# Tuning a minibinder against C-type lectin domain family 19 member A

The target is C-type lectin domain family 19 member A, from Gnathostomata.

Target sequence: MQRWTLWAAAFLTLHSAQAFPQTDISISPALPELPLPSLCPLFWMEFKGHCYRFFPLNKTWAEADLYCSEFSVGRKSAKLASIHSWEENVFVYDLVNSCVPGIPADVWTGLHDHRQEGQFEWTDGSSYDYSYWDGSQPDDGVHADPEEEDCVQIWYRPTSALRSWNDNTCSRKFPFVCKIPSLTIH

Starting binder: SIEEAREDMLDYSAFILEQAIERNPSPSTVLKALEKYYELFDRSIDREIRRIYARLRRSRGRRSASRRSRRYIRELNLIRDRFKAFLDIVREA

All structures and binding changes here are computational predictions, not experimental observations.

## Round 1: L10F and F15N

For the L10F/F15N variant, predicted affinity falls sharply relative to the starting design. In the binder's first helix, L10 originally sits against target F11, L14 and H15, while binder F15 covers target P56, V100 and P175. The variant has no reliable modelled placement. Asparagine may cover that nonpolar patch poorly, or phenylalanine may crowd its neighbours, but the two effects can't be separated. The starting design remains the current lead.

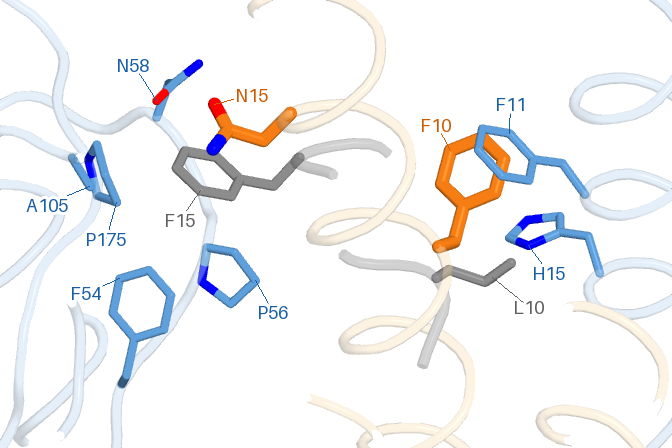
L10F and F15N near target F11, H15, P56 and P175, with old side chains in gray, new ones in orange and target residues in blue. The close-ups each come from a single predicted structure, whose polar contacts are dashed; the text counts only contacts that most of the models share.

## Round 2: R23A and Y37F

In terms of predicted binding, R23A with Y37F makes the binder far inferior to the current lead. Binder R23 only grazes target P104, and binder Y37, in helix 2, only grazes target C99. Such light contacts don't explain the drop, and the variant can't be placed with confidence. Neither change is kept.

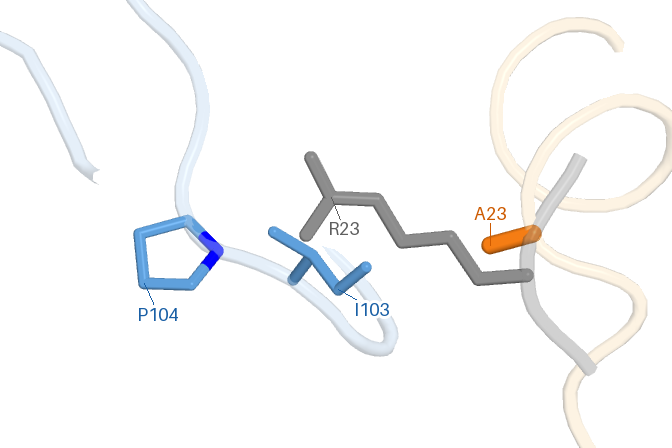
R23A beside target I103 and P104.

## Round 3: K36S

With K36S, the binder is expected to bind the target more readily. This helix 2 position rests against target P101 both before and after, while the binder shifts on the target. A short serine may let the helix settle against that loop more easily than a long, charged lysine does. K36S joins the current lead.

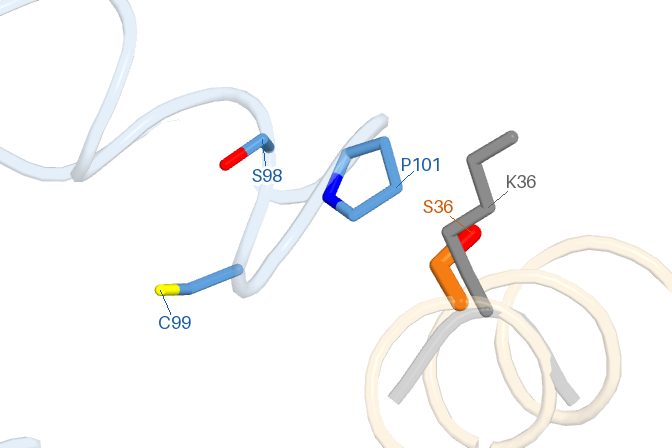
K36S beside target S98, C99 and P101.

## Round 4: D11I and E48Y

For the D11I/E48Y variant, computed affinity drops far below the current lead's. Binder D11 lies against target L57, and binder E48 against target L42. Putting greasier side chains next to leucines looks reasonable, yet no dependable complex emerges. Shape or the lost negative charges could matter, though neither change is tested alone. Both are dropped.

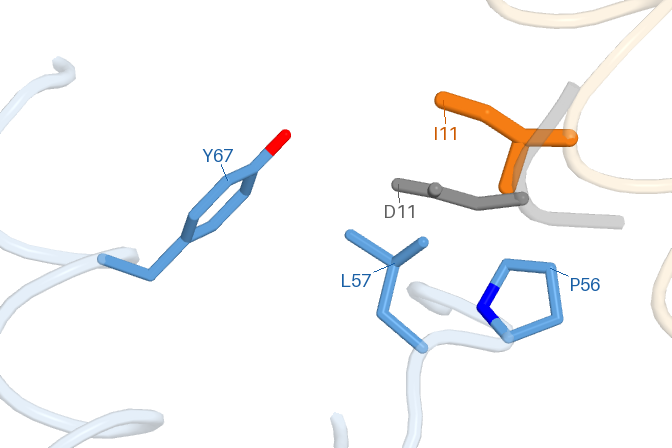
D11I beside target P56, L57 and Y67.

## Round 5: D8Y and Y12F

Together, D8Y and Y12F are predicted to make the binder superior to the current lead. Binder D8 touches target F43 and forms a salt bridge with target R53; Y8 gives up the bridge but keeps F43. Binder Y12 hydrogen-bonds to the backbone of target F54 and contacts target F54, P56 and C99. Without the hydroxyl, F12 leaves F54 and sits against target P56, C99 and V100.

The binder also shifts: its F15 and E18 reach target N58 and its P27 meets target W7, while some helix 1 contacts go, including that of F15 with target V100. Aromatic packing plausibly outweighs the lost polar bonds, but the credit belongs to the pair. Both are carried forward.

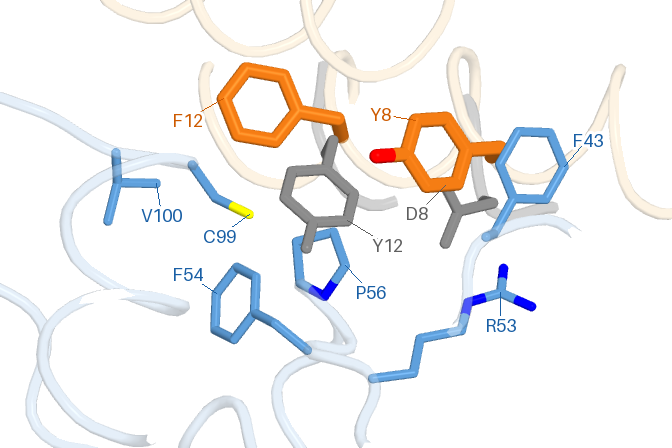
D8Y and Y12F among target F43, R53, F54, P56, C99 and V100.

## Round 6: F41W

Carrying F41W, the binder is modelled as binding much less readily. Either ring at this helix 2 position contacts target F43, but with tryptophan the binder moves. Its L10 trades target L14 for F11, its P27 leaves target W7, and its E75 leaves target T23. The larger ring probably can't fit without disturbing the wider interface, so F41 stays.

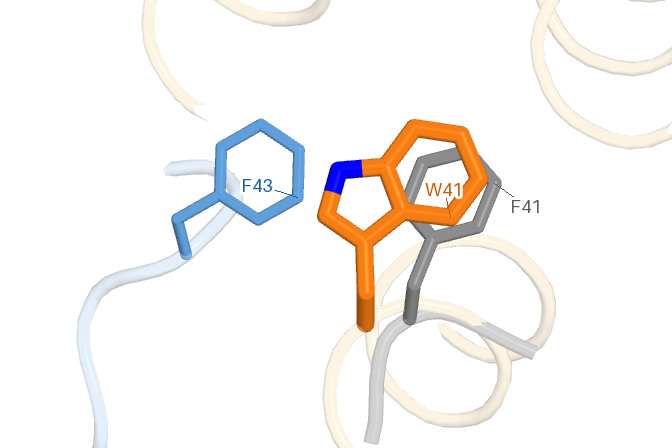
F41W beside target F43.

## Round 7: E4Y and V90A

For the E4Y/V90A variant, predicted affinity falls relative to the current lead. Binder E4 touches target F43 and forms a salt bridge with target R53. Y4 lies against target L42 and F43, hydrogen-bonding to target W44, R53 and the L42 backbone. In binder helix 3, A90 still touches target W7 but lacks the backbone hydrogen bond V90 makes to it.

The new bonds may not repay the lost charge pair, or the smaller alanine may cancel a gain from tyrosine. Neither change is kept.

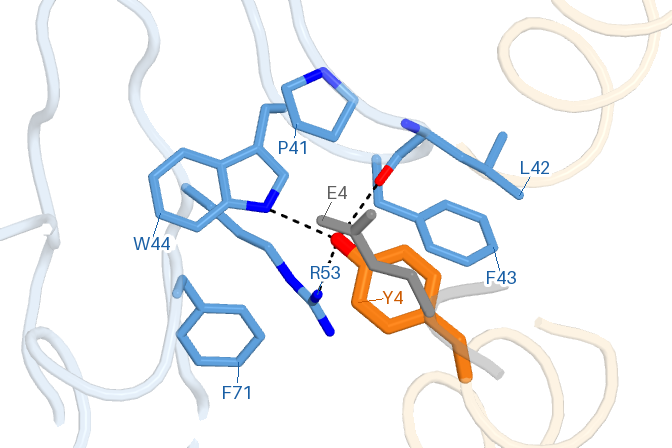
E4Y among target L42, F43, W44 and R53.

## Round 8: F86Y

In terms of predicted binding, F86Y leaves the binder about on par with the current lead. Binder F86, in helix 3, nestles against target A10, F11 and L14. Tyrosine keeps only F11 of these and adds a hydrogen bond to the backbone of target W7. That looks like an even trade of packing for a polar bond, and F86 stays.

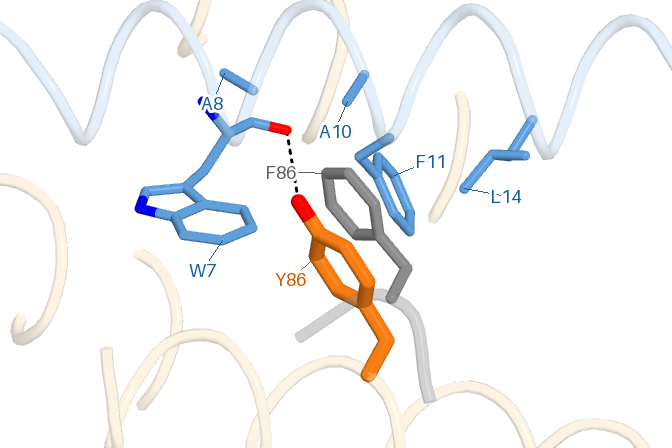
F86Y among target W7, A10, F11 and L14.

## Round 9: L10I and L17F

With L10I and L17F, the binder is expected to bind less readily. Binder L10 contacts target L14, H15 and F20, whereas I10 contacts target F11 and H15. Binder L17 just brushes target F11, and F17 reaches target A8. Binder I79 and R82 also lose target F20, so uncovering that ring may be the cost, whichever change causes it. The current lead stands.

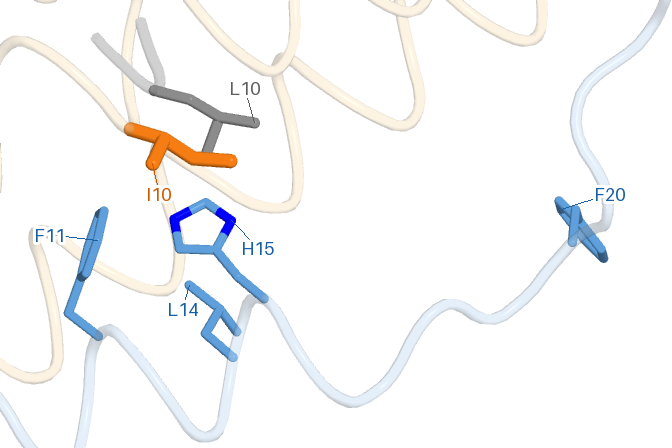
L10I among target F11, L14, H15 and F20.

## Round 10: F41Y

For the F41Y variant, computed affinity falls steeply against the current lead. Tyrosine still meets target F43, but binder F15 swaps target N58 for V100, and binder T29 loses target I103. Taken with F41W, this suggests a snug, nonpolar site with little tolerance for extra bulk or a polar group. F41 is retained.

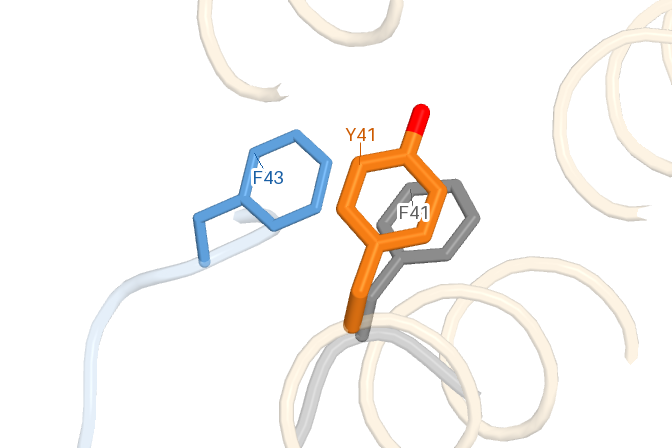
F41Y beside target F43.

## Round 11: A93E

A93E is predicted to make the binder inferior to the current lead. The binder's terminal alanine touches target L6 and makes a backbone hydrogen bond to target R3. Glutamate might seem a natural partner for arginine, but it hardly reaches R3 and loses L6. The binder shifts too, with its R6, L10 and F12 each shedding a contact. A small nonpolar residue seems to suit this end better, and A93 stays.

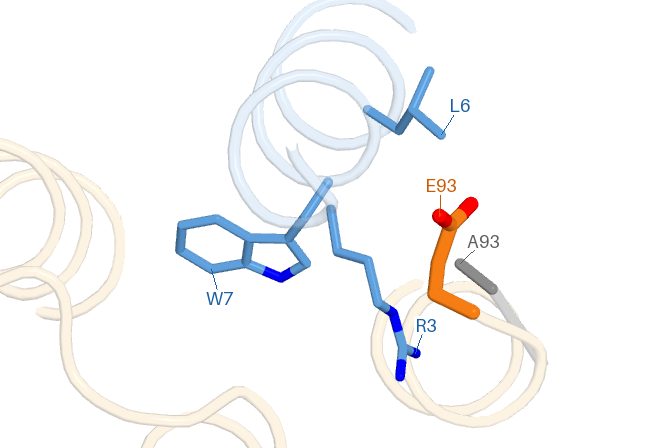
A93E near target R3, L6 and W7.

## Round 12: S44N

With S44N, the binder is expected to bind about as before. Both side chains at this helix 2 position touch target F43, and asparagine adds a hydrogen bond to its backbone. That bond may only repay the cost of taking the amide out of water. The current lead keeps serine.

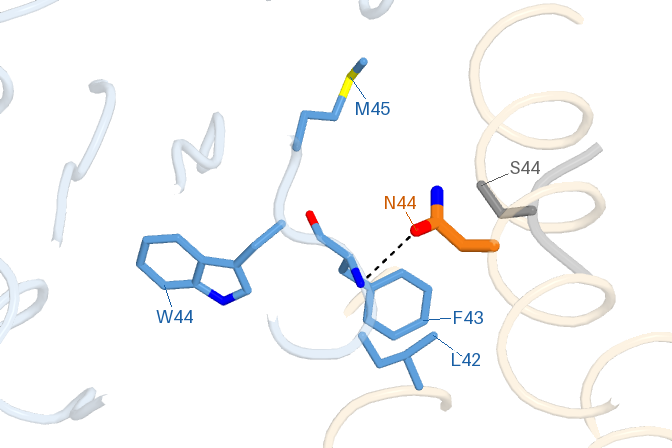
S44N beside target L42, F43, W44 and M45.

## Round 13: F15L and V90L

For the F15L/V90L variant, predicted affinity falls far below the current lead's. Binder F15 contacts target P56, N58 and P175, and binder V90 contacts target W7; the variant's placement is too uncertain to read. As in round 1, losing the ring at position 15 is a suspect, but a second change again clouds the picture, since leucine could crowd target W7. Both are discarded.

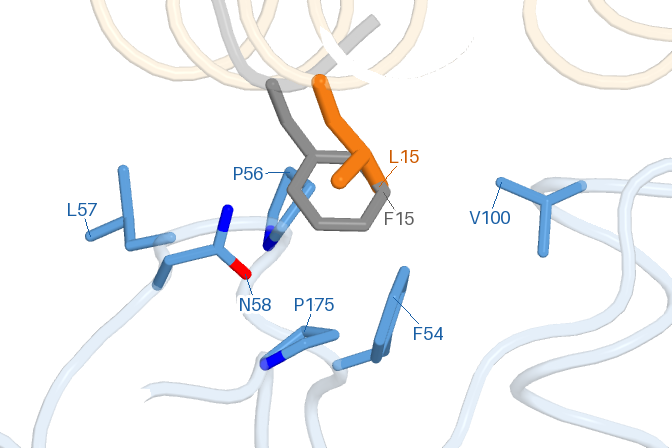
F15L among target P56, N58, V100 and P175.

## Round 14: F15W

In terms of modelled binding, F15W makes the binder superior to the current lead. Tryptophan keeps target P56 and P175, reaches target V100, and turns the contact with target N58 into a hydrogen bond. Nearby, binder I16 gains target I103 while binder F12 loses target C99. The indole probably suits this patch by offering both a broad nonpolar face and an NH donor. F15W is carried forward.

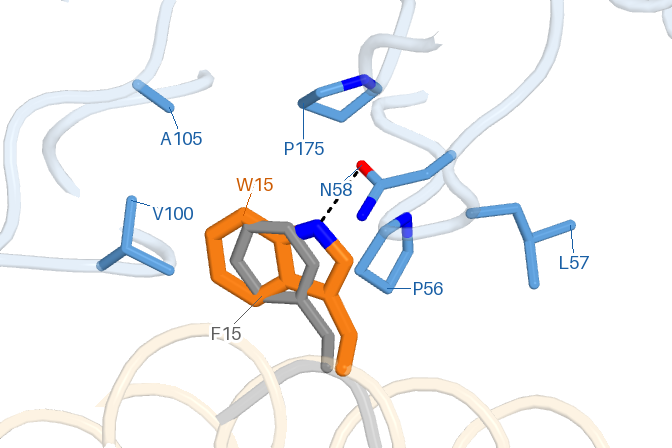
F15W among target P56, N58, V100 and P175.

## Round 15: Q19H

With Q19H, the binder is predicted to bind much as the current lead does. Binder Q19, in helix 1, only skims target N58, while histidine lies against target I103 and A105 and hydrogen-bonds to the I103 backbone. However, hydrogen bonds from binder S13 to target H15 and from binder E18 to target N58 disappear. Gains and losses appear to cancel, and Q19 stays.

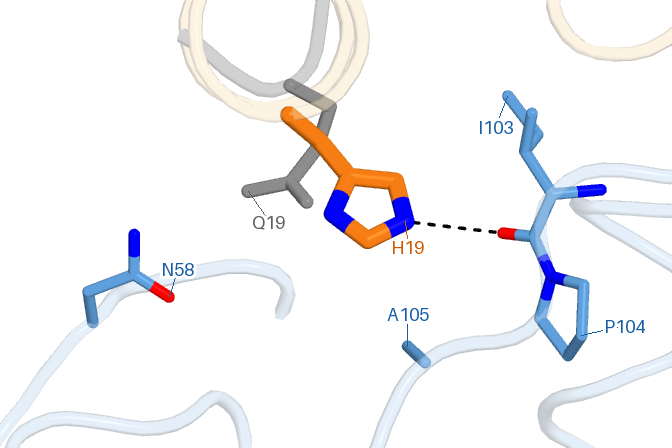
Q19H near target N58, I103, P104 and A105.

## The best design and what the predictions favor

The best design carries D8Y, Y12F, F15W and K36S, and is predicted to bind far better than the start.

Final sequence: SIEEAREYMLDFSAWILEQAIERNPSPSTVLKALESYYELFDRSIDREIRRIYARLRRSRGRRSASRRSRRYIRELNLIRDRFKAFLDIVREA

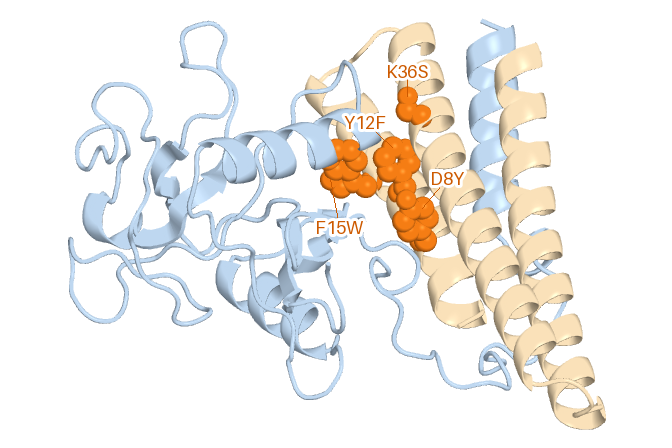
The final complex, with the target in pale blue, the binder in pale orange and side chains that differ from the start as orange spheres.

The predictions favor aromatic side chains on the target patch formed by P56, V100 and P175. Tryptophan does best of those tried at binder position 15, where it also bonds to target N58. Binder F12 beside it is favored in combination with Y8. Facing target P101, binder position 36 does better with a small serine than with lysine.

Target F43 is another hub, surrounded by binder E4, A5, Y8, F41, S44 and I45, with E4 also pairing with target R53. Position 41 wants phenylalanine rather than tyrosine or tryptophan, while 44 accepts serine or asparagine. Along the target's N-terminal helix, the favored residues are largely nonpolar: binder L10, F86, V90 and A93, with tyrosine tolerated at 86.

The predictions argue against glutamate at binder position 93 and, on paired evidence only, against removing the ring at 15 or making the R23A/Y37F, D11I/E48Y, E4Y/V90A and L10I/L17F changes. An extra hydrogen bond is not enough at 19, 44 or 86. What this target appears to want is well-fitted nonpolar packing, with polar bonds added where they leave that fit intact.